# An antibody Fv against a CdiA-CT RNase A domain

The starting design was an antibody Fv modelled against a bacterial CdiA-CT RNase A domain-containing protein from Alphaproteobacteria. All structures and binding outcomes here were computed rather than measured.

Target: MMERVRKSQWGNLLAHGGLQRDVSFDSRESANDLVNRTLEINAQRVDEVAPGEKDRAYFTTRFGYRTGREAYITKDGVMYMRNTYGVAIYIVRDRRSSRGYHVQSAFPYNEGD

Starting design: VH: QVQLVQSGAEVKKPGSSVKVSCKASGGSIRKLIISWVRQAPGQGLEWMGWIVHFFGMRNYAQKFQGRVIITADESSNTAYMELNSLKSEDTAVYYCAKNKPPDRPVPLSLLSLIFDIWGQGTMVTVSS VL: DIVLTQTPLSLPVSLGDQASISCRSSQSLVLFNGDTTLHWYLQKPGQSPKLLIYKVSNRFSGVPDRFSGSGSGTDFTLKISRVEAEDLGVYFCSQGTINIPVTFGAGTKLELK

Predicted complex (target, then binder):
Amino acid sequence: MMERVRKSQWGNLLAHGGLQRDVSFDSRESANDLVNRTLEINAQRVDEVAPGEKDRAYFTTRFGYRTGREAYITKDGVMYMRNTYGVAIYIVRDRRSSRGYHVQSAFPYNEGD
Amino acid sequence: QVQLVQSGAEVKKPGSSVKVSCKASGGSIRKLIISWVRQAPGQGLEWMGWIVHFFGMRNYAQKFQGRVIITADESSNTAYMELNSLKSEDTAVYYCAKNKPPDRPVPLSLLSLIFDIWGQGTMVTVSS
Amino acid sequence: DIVLTQTPLSLPVSLGDQASISCRSSQSLVLFNGDTTLHWYLQKPGQSPKLLIYKVSNRFSGVPDRFSGSGSGTDFTLKISRVEAEDLGVYFCSQGTINIPVTFGAGTKLELK
Repeated sequence: MMERVRKSQWGNLLAHGGLQRDVSFDSRESANDLVNRTLEINAQRVDEVAPGEKDRAYFTTRFGYRTGREAYITKDGVMYMRNTYGVAIYIVRDRRSSRGYHVQSAFPYNEGD
Repeated sequence: QVQLVQSGAEVKKPGSSVKVSCKASGGSIRKLIISWVRQAPGQGLEWMGWIVHFFGMRNYAQKFQGRVIITADESSNTAYMELNSLKSEDTAVYYCAKNKPPDRPVPLSLLSLIFDIWGQGTMVTVSS
Repeated sequence: DIVLTQTPLSLPVSLGDQASISCRSSQSLVLFNGDTTLHWYLQKPGQSPKLLIYKVSNRFSGVPDRFSGSGSGTDFTLKISRVEAEDLGVYFCSQGTINIPVTFGAGTKLELK
């Protein structure tokens, strides 16, 4: 069963308020699909958390297409928006969930810089 | 080298507002991330919020949400912090500080807030 | 919010002593890209804070090599190999990112015996 990305996770990775649109998926549907694909690709890491013994895991996956956009800053302080081609996911063990975990955060990401 | 120069000390009555300025020189406000940090007499440091002017983004510490407004004016190269509904507990030195550029390019969402240049501070005294 | 606990709150020294200051965080400061968001400042009497060490162990420009930082995860240490008069003041650890609210430790006052 694929994990749906909730709207509060989509486009609102600013858990601490204020920062808007520094990173976002294009839509709720796209986000849900990408997160589920990323969980499937990383099933071994997911299984280590549930039913396994790890409290948490994070992992990234590259895709061959644009996953979203992100704000970026260089060592000279130059800021710009760029396309992303991957997804990052952080999961936490959760006994209240039927799957035994929940996605604490998921966002589009460029692996390796 | 960037420098941050703040407006002068203020004495305010409870219930009023204060607006502290922070003028940047040696660099454009568009390339800076400015935070405001305060320090009550004999106390530690308390972060209030930041502004990323280039993206029109702001963030405030939960404690100050609804009372603080952080803005920037590109034409004067100046950031501002306005604190409303002042109480005696707001008596403090208010600092602006800029963020250090990262050692390598990073997504903004992962940028550590590291204050490399600070203004001289502005004393705000709230008394009846 | 992440709590940073500094010990000691007051550290009396003689000039030439080694000094060691602890900062413990209520949760891990390691971001998923491997960066650790723990920094150190010195505030001398009557002055603004100054950056000393960023991301655990990196000395900021102009900071003497008698200052060193170390630690991992939740436990961090600032060391001064030979205290000089110009080192006296209050030391603060801090943490935070664009998305994680900045917090500071309560401070450690380094003062002459």

Numbering runs sequentially along each chain. Heavy-chain CDR-H3 lay along a target strand, forming backbone hydrogen bonds with its Ala71 and Ile73. CDR-H1 and CDR-H2 gathered around target Met79, while light-chain Phe32 rested on target Tyr58, Phe107 and Tyr109. Each mutant was built on the incumbent, the best design so far.

## The heavy-chain loops on the target strands

The first mutant combined heavy-chain F55Y, P102D and P107L. Phe55 had touched target Ala71 and Met79 through Met81, Pro102 had covered target Ile73 through Lys75, and Pro107 had met target Glu70 and Tyr72. Engineered into the starting design, the changes were predicted to loosen binding severely. No reliable pose emerged, so contacts could not explain the result, though replacing both prolines may have made CDR-H3 too flexible.

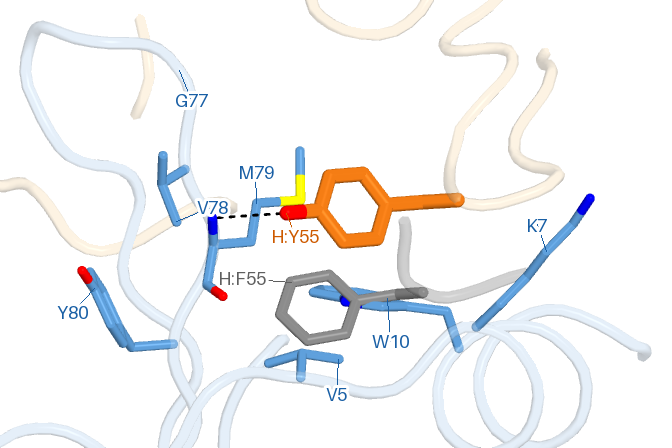
Heavy-chain F55Y near target Val78, Met79 and Tyr80, with the old side chain gray, the new one orange and target residues blue. Each close-up shows one of several predicted models, with close polar atoms joined by dashes; the text goes by what most predictions agree on, which may be fewer bonds.

Next came heavy-chain P105G and V106F. Pro105 had leaned on target Tyr72 and Thr74, and the Val106 backbone had paired with target Ile73. With these changes, engagement was expected to be enhanced, and the mutant became the incumbent. Gly105 gave up the packing but kept a backbone hydrogen bond to target Tyr72, while Phe106 kept the Ile73 pairing and added its own backbone bond to Tyr72. The loop may have settled better against the strand, though neither change was tested alone.

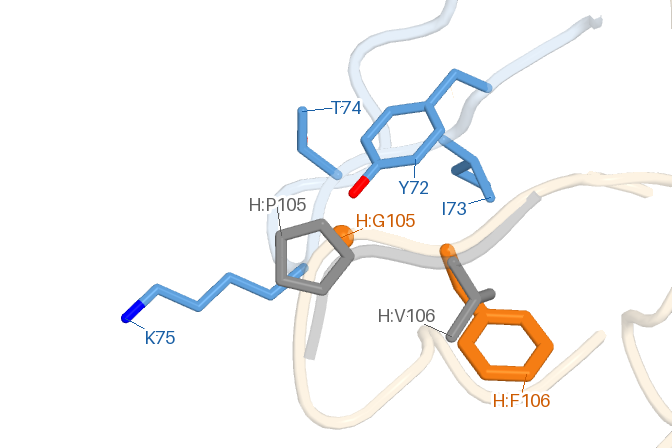
Heavy-chain P105G and V106F beside target Tyr72, Ile73, Thr74 and Lys75.

## The rim of the interface

Heavy-chain L32I and R58T altered residues that had only grazed target Met79 and Gln20, respectively. The takeaway was that predicted binding held about steady, and the incumbent stayed. Ile32 remained marginal and Thr58 made no lasting contact, suggesting that neither original side chain had contributed much.

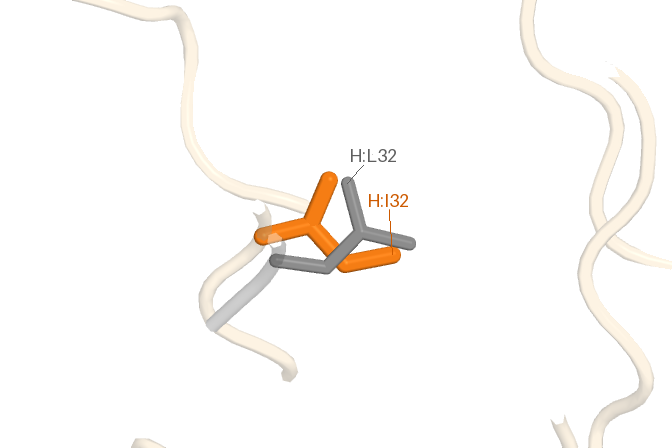
Heavy-chain L32I, with no target residue near enough to draw.

Another mutant joined heavy-chain R58G and N59D to light-chain I98T. Asn59 had hydrogen-bonded to target Gln20, which Arg58 and Ile98 merely brushed. The prediction marked this set as affinity-reducing, and it was dropped. The pose shifted, and none of the new residues held a steady contact. Since Arg58 had already been replaced without apparent cost, the lost Asn59 bond was a reasonable suspect, although glycine could also have unsettled CDR-H2.

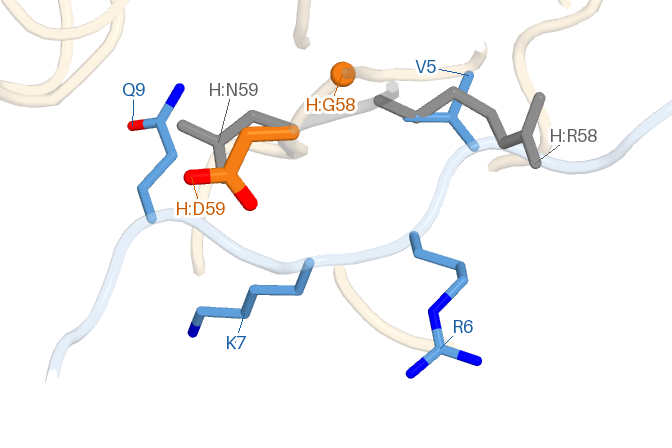
Heavy-chain N59D and R58G near target Val5, Arg6, Lys7 and Gln9, with the old binder laid onto the new pose.

Heavy-chain P101F was paired with light-chain F32L. Pro101 had skimmed target Lys75, and Phe32 had sat against target Tyr58, Tyr90 and Phe107. Relative to the incumbent, computed affinity stayed near baseline, and neither change was kept. Phe101 reached target Lys75 through Gly77, and Leu32 covered the same aromatic patch as before. A nonaromatic hydrophobe seemed adequate on that patch, unless the changes offset each other.

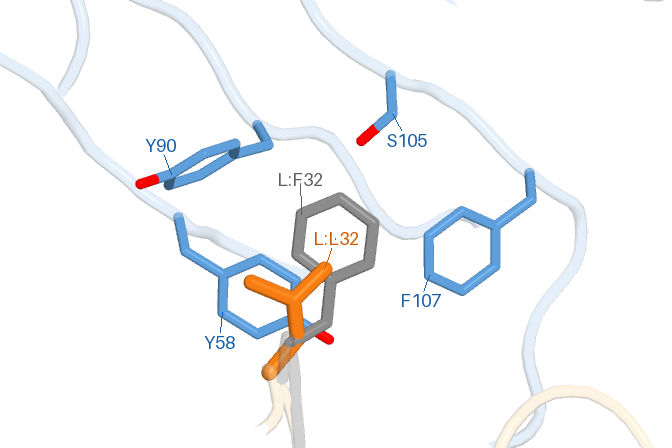
Light-chain F32L among target Tyr58, Tyr90, Ser105 and Phe107.

## Around target Met79 and the neighbouring strand

Heavy-chain K31N and F55V followed. Lys31 in CDR-H1 had touched target Gly77, and Phe55 in CDR-H2 still lay against target Ala71 and Met79 through Met81. The modelled consequence for complex formation was a gain, making this the new incumbent. Asn31 hydrogen-bonded to the backbone of target Met79, and Val55 moved to target Gln20 and Arg21. Heavy-chain Phe54 spread onto target Tyr80 and Met81, perhaps using space freed by its smaller neighbour. Either that repacking or the new bond could have outweighed a lost hydrogen bond between light-chain Asn99 and target Asp22.

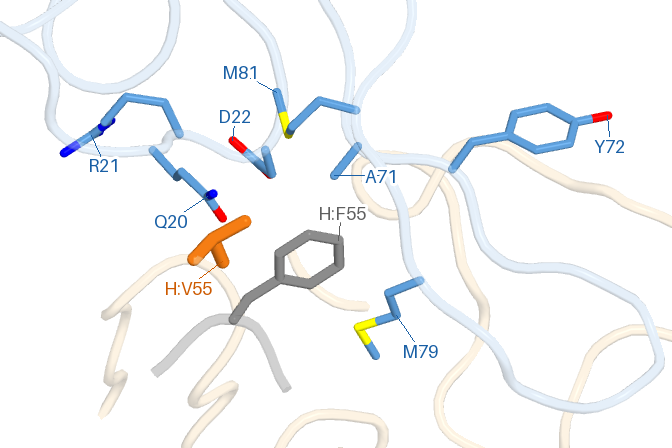
Heavy-chain F55V with target Gln20, Arg21, Ala71, Met79 and Met81.

The next mutant carried heavy-chain F54I, P101T and P107V. Phe54 had spanned target Met79 through Met81, while Pro101 and Pro107 had touched target Gly77 and Tyr72, respectively. Built into the incumbent, the set loosened predicted binding sharply and was discarded. In a shifted pose, Ile54 reached only target Met79, Thr101 moved to Lys75 and Val107 to Glu70. The heavy-chain Asn31 bond also vanished. Reduced aromatic coverage and a less rigid CDR-H3 were both plausible causes.

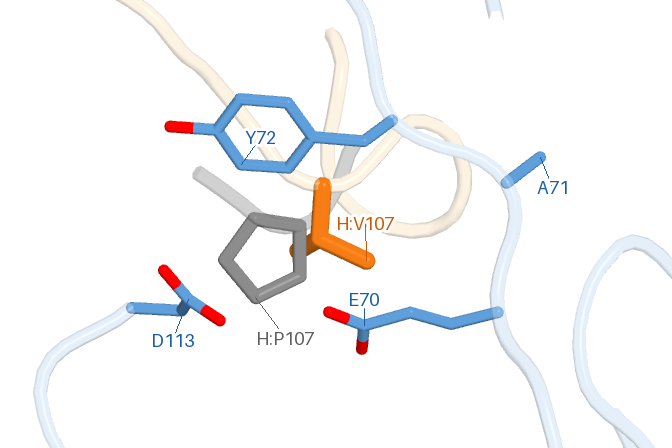
Heavy-chain P107V beside target Glu70, Ala71, Tyr72 and Asp113.

Heavy-chain V52L, R104K and F106V came together. Val52 had contacted target Met79, Arg104 had grazed target Ile73 and Lys75, and Phe106 had paired with the Ile73 backbone. If the binder took these on, engagement was expected to be badly impaired, so the incumbent stood. Leu52 still met target Met79 and Val106 kept the pairing, but the pose moved, costing the heavy-chain Asn31 bond and Phe54's contact with target Met81. The longer leucine may have crowded Met79, though restoring valine at 106 could also have mattered.

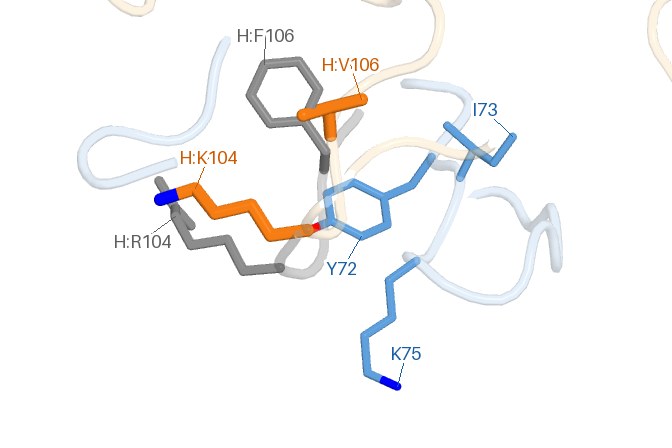
Heavy-chain F106V and R104K near target Tyr72, Ile73 and Lys75.

## CDR-H3 over target Ala71 and Ile73

Heavy-chain P107Y and L108W enlarged adjacent residues. Pro107 had rested on target Tyr72, while Leu108 had touched target Asp22 and Ala71 and paired with the Ala71 backbone. The upshot was that predicted binding deteriorated greatly, and the mutant was set aside. It had no dependable pose, but large rings might have kept the backbones from meeting.

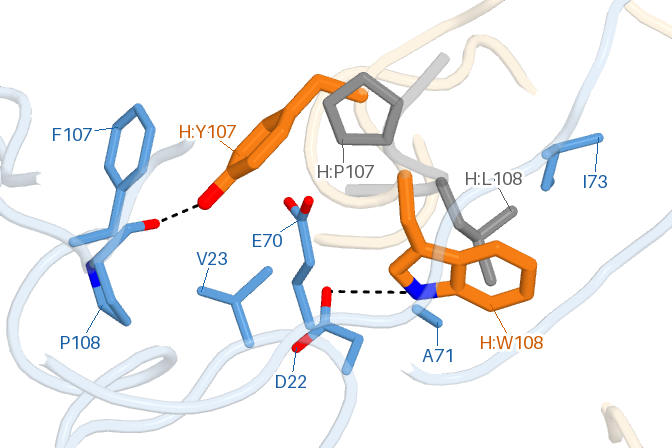
Heavy-chain P107Y and L108W with target Asp22, Glu70, Ala71 and Ile73.

Heavy-chain L108E replaced the same leucine, alongside light-chain F32N, where phenylalanine had contacted target Tyr58 and Phe107. This pair was computed to be strongly affinity-reducing and was not retained. Again no trustworthy pose emerged. Glutamate may have been repelled by target Asp22, and asparagine probably offered the aromatic patch too little nonpolar surface.

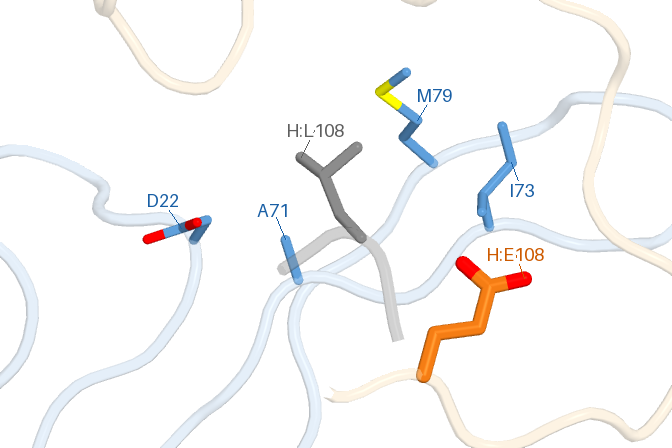
Heavy-chain L108E laid onto the earlier design's pose, near target Asp22, Ala71, Ile73 and Met79.

Then came heavy-chain L32V, P101R and L111D. Leu32 had brushed target Met79, Pro101 had met target Gly77, and Leu111 had lain against target Ile73. Against the incumbent baseline, modelled affinity fell steeply, and the changes were dropped. Arg101 reached target Asp76 and Gly77, and Asp111 stayed beside Ile73, but the pose shifted and the heavy-chain Asn31 bond disappeared. Pressing a carboxylate against isoleucine was the likeliest problem, since it sheds water without gaining a polar partner.

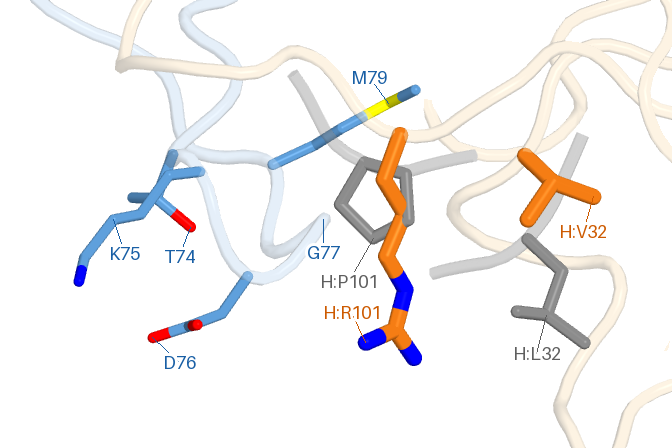
Heavy-chain P101R and L32V near target Lys75, Asp76, Gly77 and Met79.

## The hydrophobic contacts and their flanking loops

Heavy-chain F54Y and F106R changed the ring covering target Met79 through Met81 and the residue paired with target Ile73. For complex formation, the predicted result was a loss, leaving the incumbent in place. Tyr54 no longer reached target Met81. Arg106 preserved the pairing, but nearby heavy-chain Ser109 and Leu110 lost target Val23 and Phe107, respectively. The added hydroxyl may have suited the methionine-rich surface poorly, or arginine may have disturbed CDR-H3.

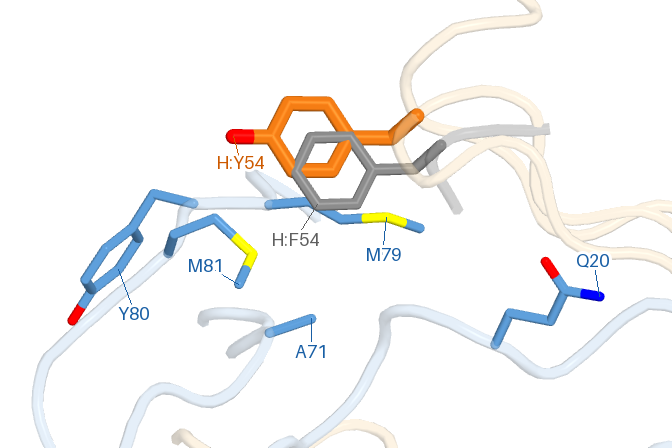
Heavy-chain F54Y beside target Met79, Tyr80 and Met81.

Heavy-chain P101Q and L111W revisited the residues touching target Gly77 and Ile73. Introduced into the incumbent, they were predicted to loosen binding and were left behind. Gln101 kept the Gly77 contact and hydrogen-bonded to the backbone of target Lys75, but Trp111 found no steady contact. Tryptophan was probably too bulky for leucine's place against Ile73.

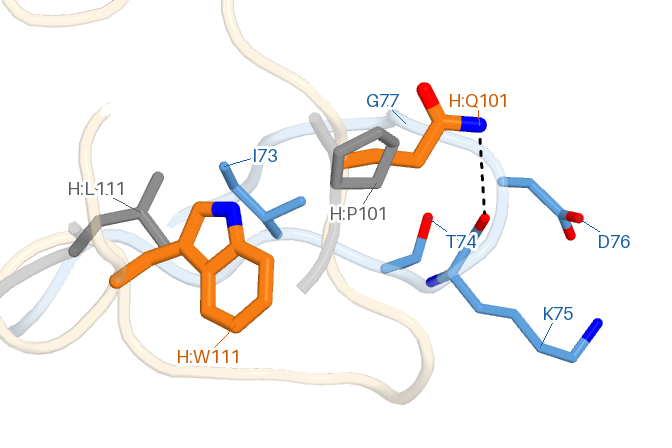
Heavy-chain P101Q and L111W along target Ile73 through Gly77.

Heavy-chain R30K, H53Q and S109N were also combined. Arg30 had skimmed target Met79, His53 had held no steady contact, and Ser109 had touched target Asp22 and Val23. With these changes, engagement was expected to be enhanced, and the mutant became the incumbent. Lys30 stayed marginal, Gln53 stayed off the target, and Asn109 kept only Val23, while heavy-chain Leu108 also lost target Asp22. These contacts did not explain the gain.

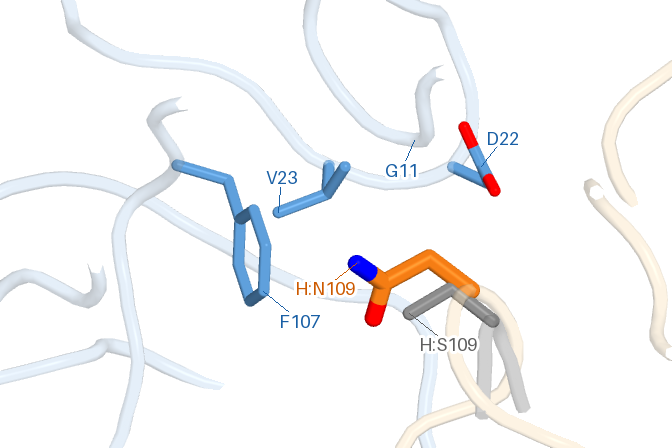
Heavy-chain S109N near target Gly11, Asp22, Val23 and Phe107.

## The whole interface

That mutant was the best overall, with predicted binding far better than the start. It carried heavy-chain R30K, K31N, H53Q, F55V, P105G, V106F and S109N, with the light chain unchanged.

Final design: VH: QVQLVQSGAEVKKPGSSVKVSCKASGGSIKNLIISWVRQAPGQGLEWMGWIVQFVGMRNYAQKFQGRVIITADESSNTAYMELNSLKSEDTAVYYCAKNKPPDRGFPLNLLSLIFDIWGQGTMVTVSS VL: DIVLTQTPLSLPVSLGDQASISCRSSQSLVLFNGDTTLHWYLQKPGQSPKLLIYKVSNRFSGVPDRFSGSGSGTDFTLKISRVEAEDLGVYFCSQGTINIPVTFGAGTKLELK

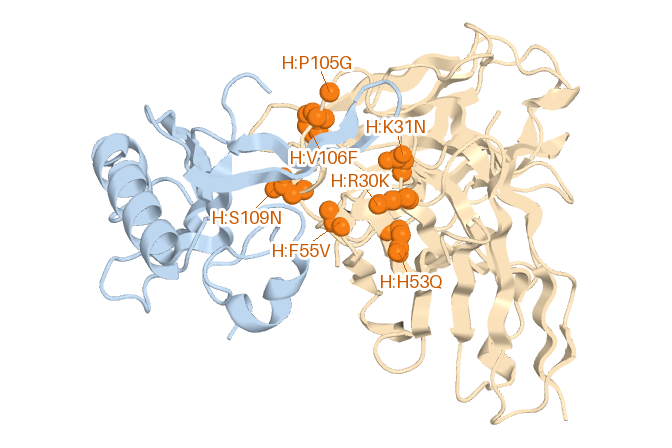
The final complex, with the target pale blue, the binder pale orange and side chains that differ from the start as orange spheres.

Because changes always came in groups, preferences at single positions remained inferences. The predictions favored a CDR-H3 whose backbone bonded to target Ala71 through Ile73, with heavy-chain Gly105, Phe106 and Pro107 shaping the loop and leucine-sized hydrophobes at 108 and 111. Around target Met79, they favored heavy-chain Asn31 as a hydrogen-bond partner and Phe54 flanked by compact valines at 52 and 55. Light-chain position 32 appeared to need a hydrophobe, either phenylalanine or leucine, against the target's aromatic patch.

The predictions disfavored combinations that put acidic residues or tryptophan at heavy-chain 108 or 111, replaced heavy-chain Pro107 or Phe54, or made light-chain 32 polar. Above all, they favored close backbone pairing along the target strand, supported by nonpolar side chains sized to fit.